Minibinder design against a bacterial hexapeptide-repeat transferase

The target was a bacterial transferase sequence of the hexapeptide-repeat family, possibly one domain of a larger protein.

Target sequence: MISPPLNGACVGSVKIGRNVFINCNLLAMARGGITIEDNAMIAANVQLISNNHDPYDLCTLTCKPVLIREYAWVGAGATILPGVCIGRHAIVGAGSVVTKDVPDYAVAVGNPAKVIKMFDKEKFQED

Starting 86-residue minibinder: MVTFRELDEETGSFEIDLELGDSRLRLTYRDGVVDVSSSPDLERRARMLEETMEAVLEAGISPSEAAAFAYDMVETMYQMLLRRLN

Computed backbone of the complex, before any changes:
């Protein structure tokens, strides 16, 4: 059994695009990497989690990147789990726990989050 | 400033107002209907907010939980506007 090295083998980066809004109290667990693309909006008390302990081996740290695509809106108090991609123009409702990718133009809410709407991207984008 | 008003506790009706300079937005939920009006600079965001809140309520999320979603979205818009002024 091999656990991740403590010397930074899972040392990821936080990459933040242009015109990103980030409200207060963001928790970024970034050892697996966190990317927030241009024009994304992150409300208060959001948790972006790119690393976790393996439930079958608590000495092992799993690292999977979190990607917040451009124009995504992550609501206050939402938790984004390792390996999750929040799609372009997607909305994560406040307080949600997101365990799976949210498609582009989707609204996802709840714990665990479920997609409840897909915007019509053509009507949405004519603005 | 963002303000929240409960219009009818039993039905869960509420209203949220955003005012900052010439920027204005009002979201009203009453009798199962979401209505969002705004100043022209917020029109795109108001339309997105309205469609989002309609979907939230259609999915069976309670009015009180929906109000929290709406307030968060309007407060985020307010904070983004404030940062442009500063």
């Amino acid at each position: 059994m091999i656990s991740p090295p403590l010397n930074g083998a899972c040392v990821g980066s936080v990459k933040i695009g242009r015109n990103v809004f980030i409200n207060c109290n963001l928790l970024a667990m970034a050892r697996g990497g966190i990317t927030i693309e241009d024009n994304a909006m992150i409300a208060a008390n959001v948790q972006l989690i790119s690393n976790n302990h393996d439930p079958y081996d608590l000495c092992t740290l799993t690292c999977k990147p979190v990607l917040i695509r451009e124009y995504a809106w992550v609501g206050a108090g939402a938790t984004i789990l390792p390996g999750v991609c929040i799609g372009r123009h997607a909305i994560v409702g406040a307080g949600s726990v997101v365990t799976k990718d949210v498609p582009d133009y989707a609204v996802a809410v709840g714990n665990p989050a479920k997609v409840i709407k897909m915007f019509d991207k053509e009507k949405f984008q004519e603005d | 400033m963002v303000t929240f008003r409960e219009l009818d506790e039993e039905t869960g009706s509420f209203e949220i107002d955003l005012e900052l300079g010439d920027s204005r937005l009002r979201l009203t939920y009453r009798d199962g209907v979401v209505d969002v009006s705004s100043s022209p600079d917020l029109e795109r965001r108001a339309r997105m907010l309205e469609e989002t809140m309609e979907a939230v309520l259609e999915a069976g999320i309670s009015p009180s939980e929906a109000a929290a979603f709406a307030y968060d979205m309007v407060e985020t818009m307010y904070q983004m506007l404030l940062r442009r002024l500063n």

The site ran across the target's loops and strands, from Phe21 and Met41 past Trp73 and Ile91 to Val109 and Ile116, with a helical stretch bearing Phe124 alongside. The binder covered it with two helices and the loop between them. All structures and binding effects here came from computation, and none was measured. Each variant was compared with the parent sequence, meaning the best design up to that point. Substituted residues always belong to the binder, and the residues they touched to the target.

Variant 1. Arg47Phe, Glu51Asp and Ala55Gln changed the first helix, and Ile61Leu the loop. Arg47 had no stable partner, Glu51 grazed Lys117 and Phe119, Ala55 lay against Lys117, and Ile61 against Val109. The predicted effect was strongly negative. No reliable binding arrangement emerged, leaving the cause open.

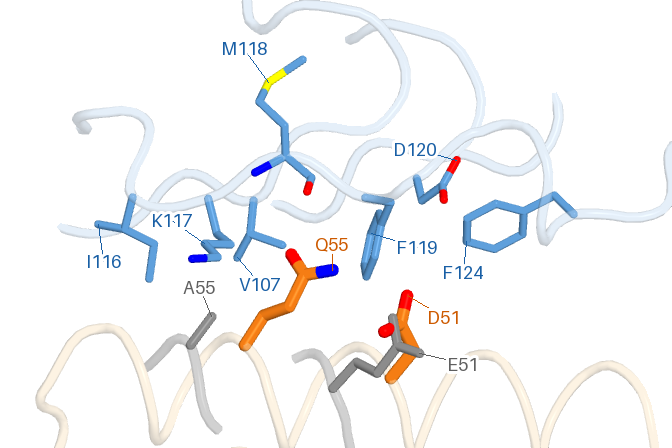
Ala55Gln and Glu51Asp near target Lys117 and Phe119, with old side chains gray, new ones orange and target residues blue. In every panel, a dashed line is a polar contact in that particular model; some don't hold up in repeat predictions, and the text doesn't count them.

Variant 2. Arg45Gln and Glu51Asn replaced residues that only brushed the target, at Met41 and Trp73 and at Lys117 and Phe119 respectively. Ala59Leu and Ile61Val altered the contacts with Ile116 and Val109. Together they had a large negative predicted effect. The binder could not be placed with confidence; leucine may have been too bulky where alanine already reached the target.

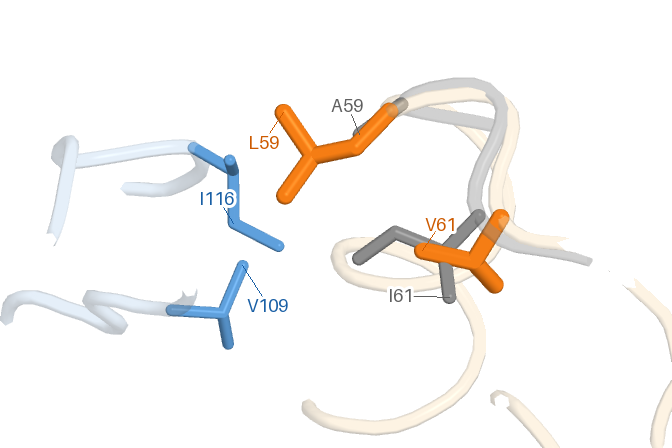
Ala59Leu and Ile61Val, overlaid on the parent's pose, beside target Val109 and Ile116.

Variant 3. Thr52Phe changed a first-helix residue resting on Ile91 and Val107. In the second helix, Phe69Val changed the contact with Gly93 and Val109, Thr76Val that with Phe21 and Trp73, and Met77Ile that with Trp73. The predicted effect was negative, and the docking was uncertain. Keeping the new side chains hydrophobic was evidently not enough.

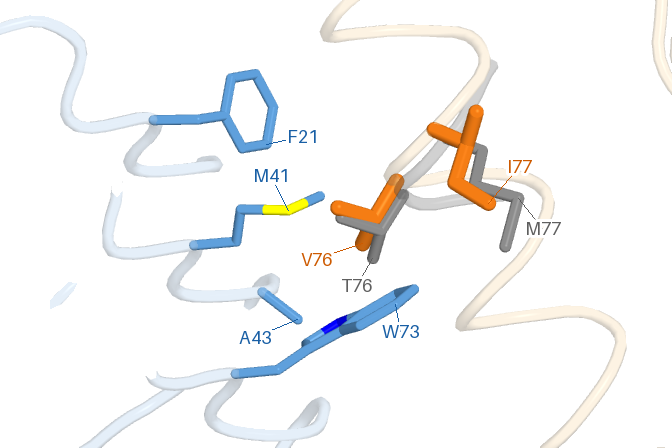
Thr76Val and Met77Ile near target Phe21, Met41 and Trp73.

Variant 4. Thr52Glu, Ile61Leu, Phe69Met and Met73Leu were combined. Thr52 had touched Ile91 and Val107, Ile61 and Phe69 had both met Val109, and the binder's Met73 had lain on the target's Trp73. The prediction was strongly negative, with no dependable model of the complex. A carboxylate against nonpolar Ile91 was one plausible cost.

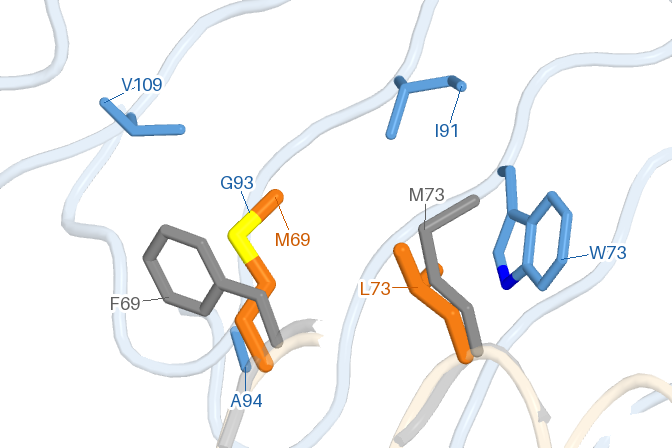
Phe69Met and Met73Leu near target Trp73, Ile91 and Val109.

Variant 5. This variant carried Arg44Leu, Thr52Arg, Asp72Ser and Met73Tyr. Arg44 had skimmed Phe124 and Asp127, while Thr52 and Met73 covered Ile91, Val107 and Trp73. Asp72 had sat against target Gly75, Ala76 and Ala94, hydrogen-bonding to the Ala76 backbone. The predicted effect came out negative and the pose unresolved. Serine may have been too short to keep that bond.

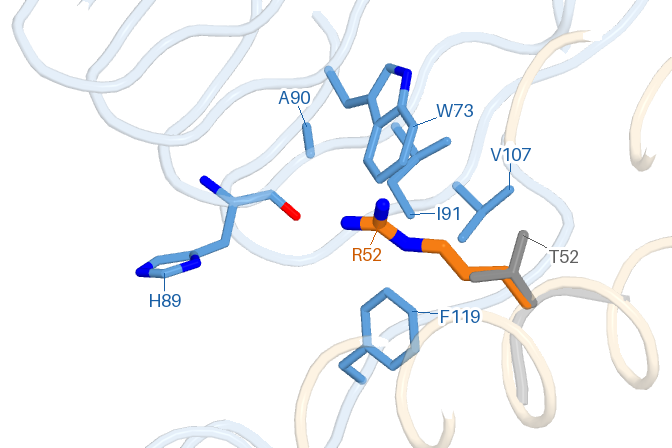
Thr52Arg, overlaid on the parent's pose, near target His89, Ile91 and Val107.

Variant 6. Met73Val alone changed a second-helix residue lying on the target's Trp73. Its predicted effect was negative. No trustworthy pose remained, but short, branched valine probably could not reach across the indole as methionine had, and it also suits a helix less well.

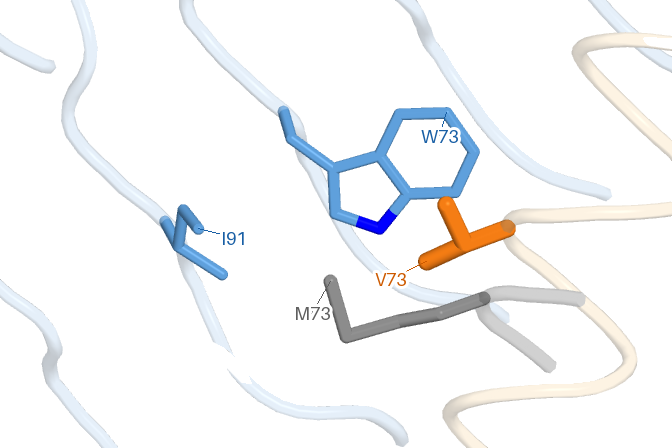
Met73Val beside target Trp73 and Ile91.

Variant 7. Met80Gln put a polar side chain of similar length where methionine had touched Phe21 and Met41. The predicted effect was neutral, and the parent sequence was kept. Glutamine held on to Phe21 but lost Met41, while the binder's Arg44 gained a salt bridge to Asp127. This suggested that the Met41 contact was dispensable, or its loss offset.

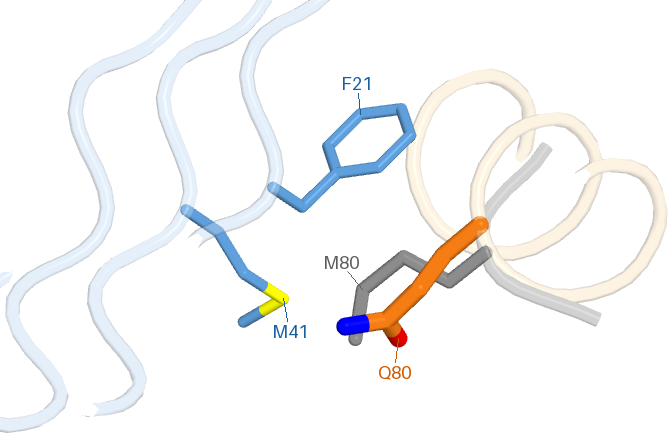
Met80Gln beside target Phe21 and Met41.

Variant 8. Ala59Glu, Phe69Tyr, Asp72Ser and Met73Lys altered the residues facing Ile116, Gly93 and Val109, the Ala76 backbone, and Trp73, in that order. A strongly negative effect was predicted, without a credible docked structure. Two new charges faced hydrophobic surface and the aspartate was gone, so several explanations were possible.

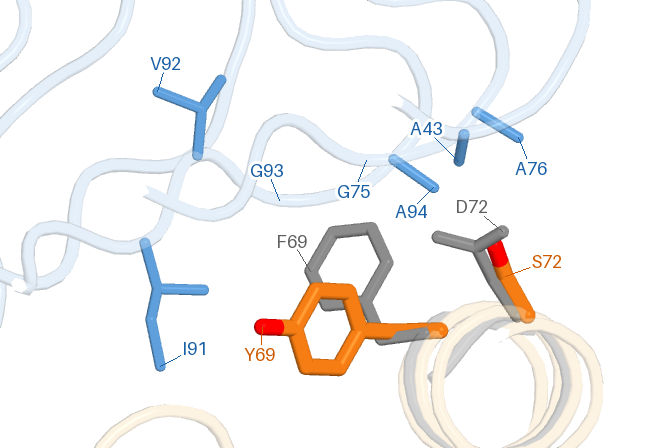
Phe69Tyr and Asp72Ser, overlaid on the parent's pose, near target Gly75, Ala76, Gly93 and Ala94.

Variant 9. Arg45Tyr, Thr52Ile, Met73Val and Thr76Ser were tried together. Thr52 had rested on Ile91 and Val107, and the other three had touched Trp73, Arg45 only lightly. The predicted effect was negative, and placement was unreliable. Met73Val had been unfavorable alone, and its companions did not rescue it.

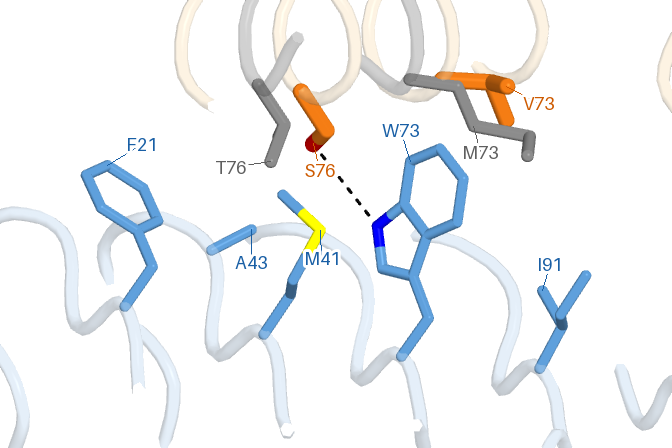
Thr76Ser and Met73Val near target Phe21, Trp73 and Ile91.

Variant 10. Met48Tyr introduced an aromatic ring where methionine in the first helix had contacted Trp73 and Phe124. This single substitution had a negative predicted effect. The model gave no firm pose; a broad, rigid ring may have fitted between those aromatics less easily than a flexible chain.

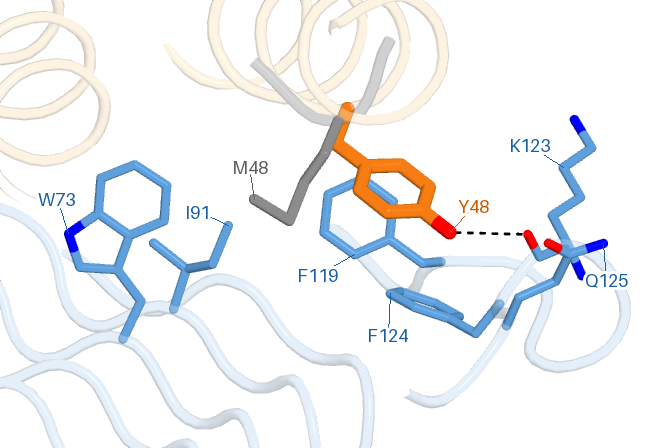
Met48Tyr near target Trp73, Ile91 and Phe124.

Variant 11. Met80Leu placed a branched hydrophobe at the contact with Phe21 and Met41. The predicted effect was essentially nil, so the parent sequence stood. Leucine kept both partners. Elsewhere, binder Met48 reached Phe119 and binder Glu51 paired with Lys117, without net benefit. Position 80 appeared tolerant.

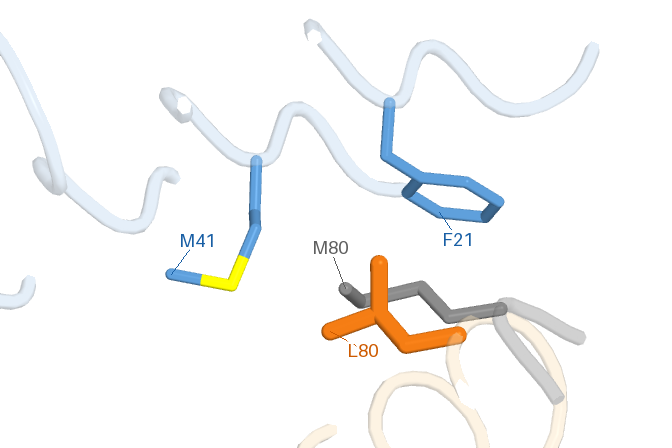
Met80Leu beside target Phe21 and Met41.

Variant 12. Glu51Asp shortened the side chain grazing Lys117 and Phe119, while Ala59Ile, Met73Leu and Gln79Met changed the contacts with Ile116, Trp73 and Phe21. For this set the predicted effect was negative. With the binding geometry undetermined, no single substitution could be blamed.

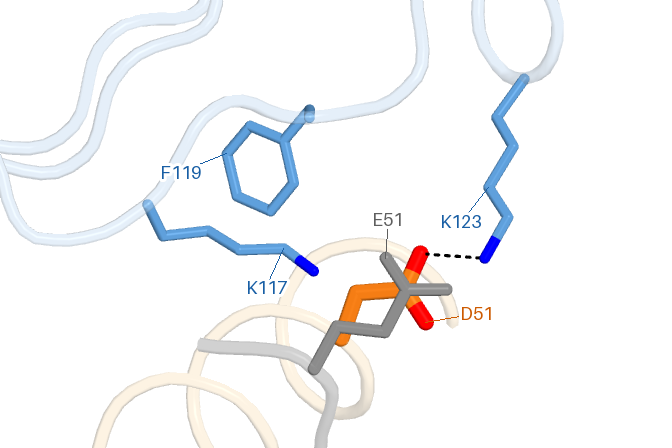
Glu51Asp near target Lys117, Phe119 and Lys123.

Variant 13. Glu51Met and Ala55Met changed the residues beside Lys117. They came with Phe69Ile, at the contact with Gly93 and Val109, and Met73Tyr, at Trp73. The combination was negative in the prediction and yielded no convincing pose. Crowding from larger side chains at 55 or 73 was a possibility.

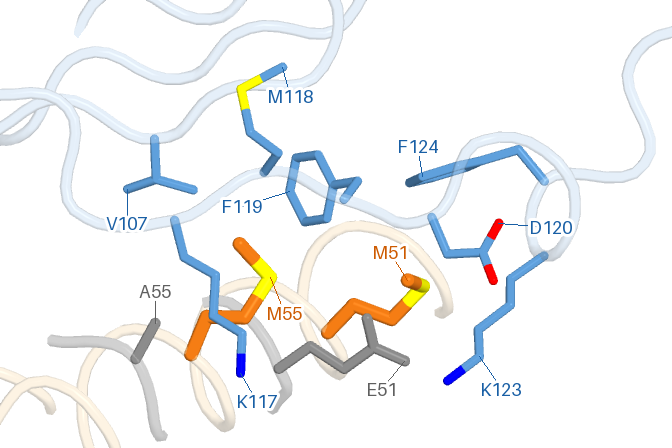
Ala55Met and Glu51Met near target Lys117, Phe119 and Phe124.

Variant 14. Thr52Leu, Phe69Leu, Asp72Ile and Met73Trp changed the center of the interface, which had covered Ile91, Val109, Ala76 and Trp73. The predicted effect was large and negative, and the binder found no well-defined position. Isoleucine's side chain cannot hydrogen-bond to the target backbone, which may have contributed.

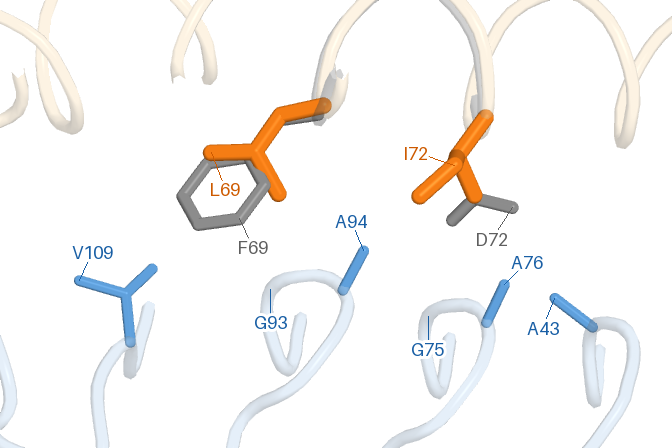
Asp72Ile and Phe69Leu, overlaid on the parent's pose, near target Gly75, Ala76, Ala94 and Val109.

Variant 15. Glu51Tyr alone replaced the first-helix glutamate that had made glancing contact with Lys117 and Phe119. The predicted effect was strongly positive, and this became the parent sequence. Tyrosine packed against Phe119 and Phe124, probably giving this aromatic patch the nonpolar cover that a carboxylate could not. Binder Arg44 also gained contacts with Tyr71 and His89, and binder Arg45 a hydrogen bond to the Asn39 backbone, while binder Thr76 left Trp73.

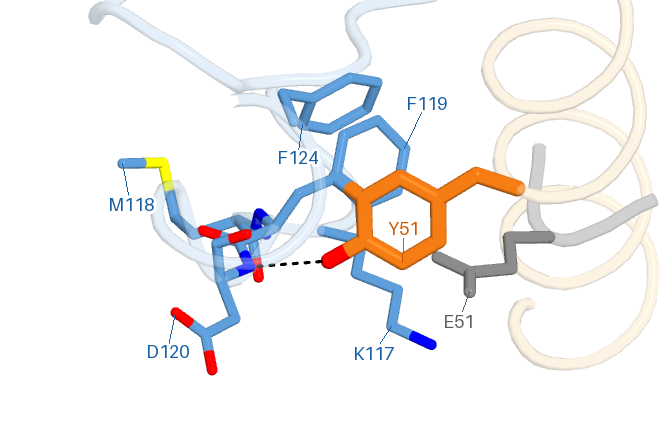
Glu51Tyr near target Lys117, Phe119 and Phe124.

Variant 16. Arg47Thr, Tyr51Asp, Phe69Ile and Met73Asn were made on the new parent sequence. There Arg47 bonded to the Lys123 backbone and Asp127, Tyr51 lay on Phe119 and Phe124, Phe69 on Gly93, Ala94 and Val109, and Met73 on Trp73 and Ile91. The predicted effect was strongly negative. Thr47 had no stable contact, Asp51 traded the aromatic packing for a salt bridge to Lys123, Ile69 only brushed its partners, and Asn73 kept Trp73 but lost Ile91. Removing the tyrosine probably mattered, though it was not isolated.

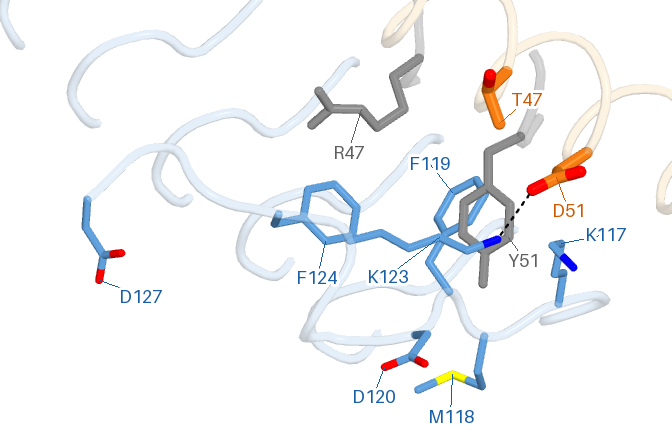
Tyr51Asp and Arg47Thr near target Phe119, Lys123, Phe124 and Asp127.

Variant 17. Met48Lys, Glu65Gln, Phe69Ile and Met80Arg were combined. Met48 had touched Trp73, Ile91 and Phe124, Glu65 nothing consistently, Phe69 Gly93, Ala94 and Val109, and Met80 Phe21 and Met41. A positive effect was predicted, and all four passed into the parent sequence. Lys48 kept methionine's packing and added hydrogen bonds to His89 and the Tyr71 backbone, although binder Arg44 and Arg45 lost bonds to His89 and Asn39. Arg80 retained both partners, Gln65 grazed Gly110, and Ile69 made only light contact. Lysine's nonpolar stem and polar tip offered a likely explanation, but the credit belonged to the set.

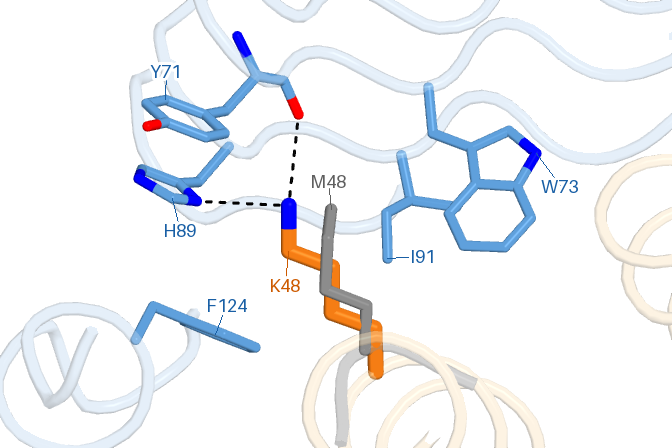
Met48Lys among target Tyr71, Trp73, His89, Ile91 and Phe124.

Variant 18. Tyr51His changed the residue on Phe119, Lys123 and Phe124. Ala55Ser and Ala59Ile changed the alanines against Ile116, and Asp72Ser the residue bonded to the Ala76 backbone. The predicted effect was strongly negative, with no secure pose. A smaller, more polar ring at 51 and the missing aspartate were both plausible causes.

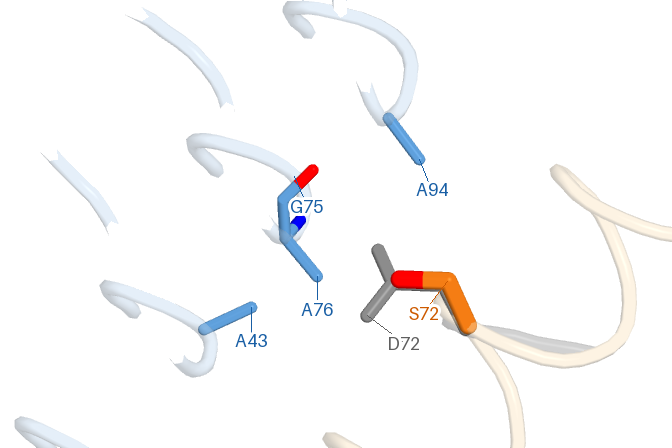
Asp72Ser, overlaid on the parent's pose, near target Gly75, Ala76 and Ala94.

Variant 19. Glu58Ala removed a salt bridge to Lys117, and Gln65Ala a light touch on Gly110. Thr76Ile altered the contact with Phe21, Ala43 and Trp73, and Gln79Met that with Phe21. Their joint predicted effect was strongly negative. The complex was too uncertain to show whether the lost ion pair or the added bulk was responsible.

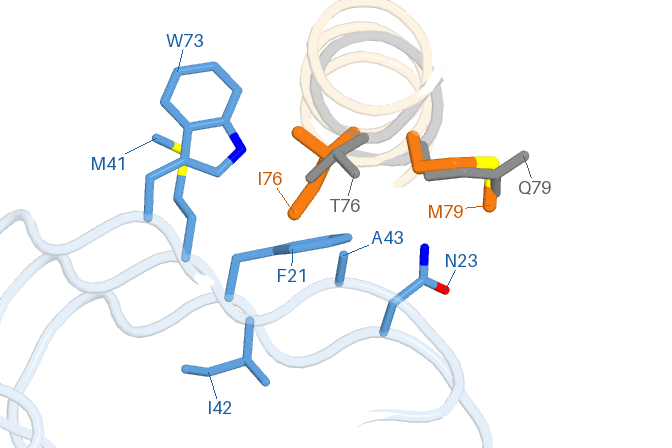
Thr76Ile and Gln79Met near target Phe21, Ala43 and Trp73.

The best design overall was variant 17, carrying Met48Lys, Glu51Tyr, Glu65Gln, Phe69Ile and Met80Arg. Its predicted binding was far better than that of the starting design, and its interface was modelled with confidence.

Final sequence: MVTFRELDEETGSFEIDLELGDSRLRLTYRDGVVDVSSSPDLERRARKLEYTMEAVLEAGISPSQAAAIAYDMVETMYQRLLRRLN

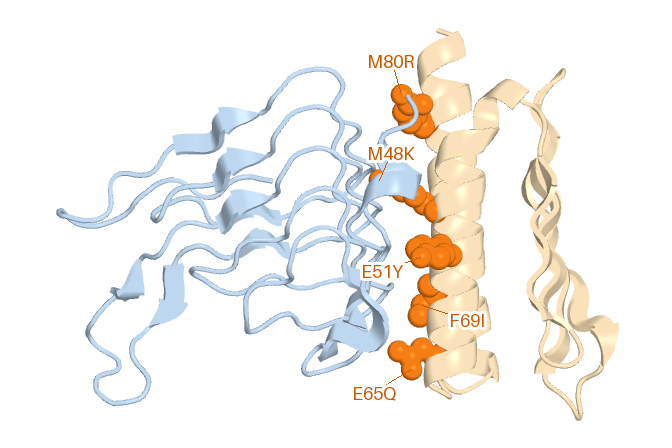
The final complex, with the target pale blue, the binder pale orange and side chains that differ from the start as orange spheres.

The predictions most clearly favored an aromatic side chain, specifically tyrosine, at binder position 51 against target Phe119 and Phe124. Around the target's Trp73 and Ile91 they favored long, flexible chains: methionine at 73, and methionine or lysine at 48, where lysine could also hydrogen-bond to His89 and the Tyr71 backbone. Valine at 73 and tyrosine at 48 were each unfavorable alone, and every other replacement of Met73 came in an unfavorable set.

On weaker evidence, drawn from combined substitutions, the predictions favored keeping Asp72 for the target's Ala76 backbone, threonines at 52 and 76, alanines at 55 and 59 against Ile116, and Glu58 opposite Lys117. Position 80, over Phe21 and Met41, accepted polar and nonpolar chains, and position 69 could do without its ring. The changes to avoid were those that stripped the aromatic cover from Phe119 and Phe124, removed the aspartate's backbone hydrogen bond, or added bulk where small residues already met the target.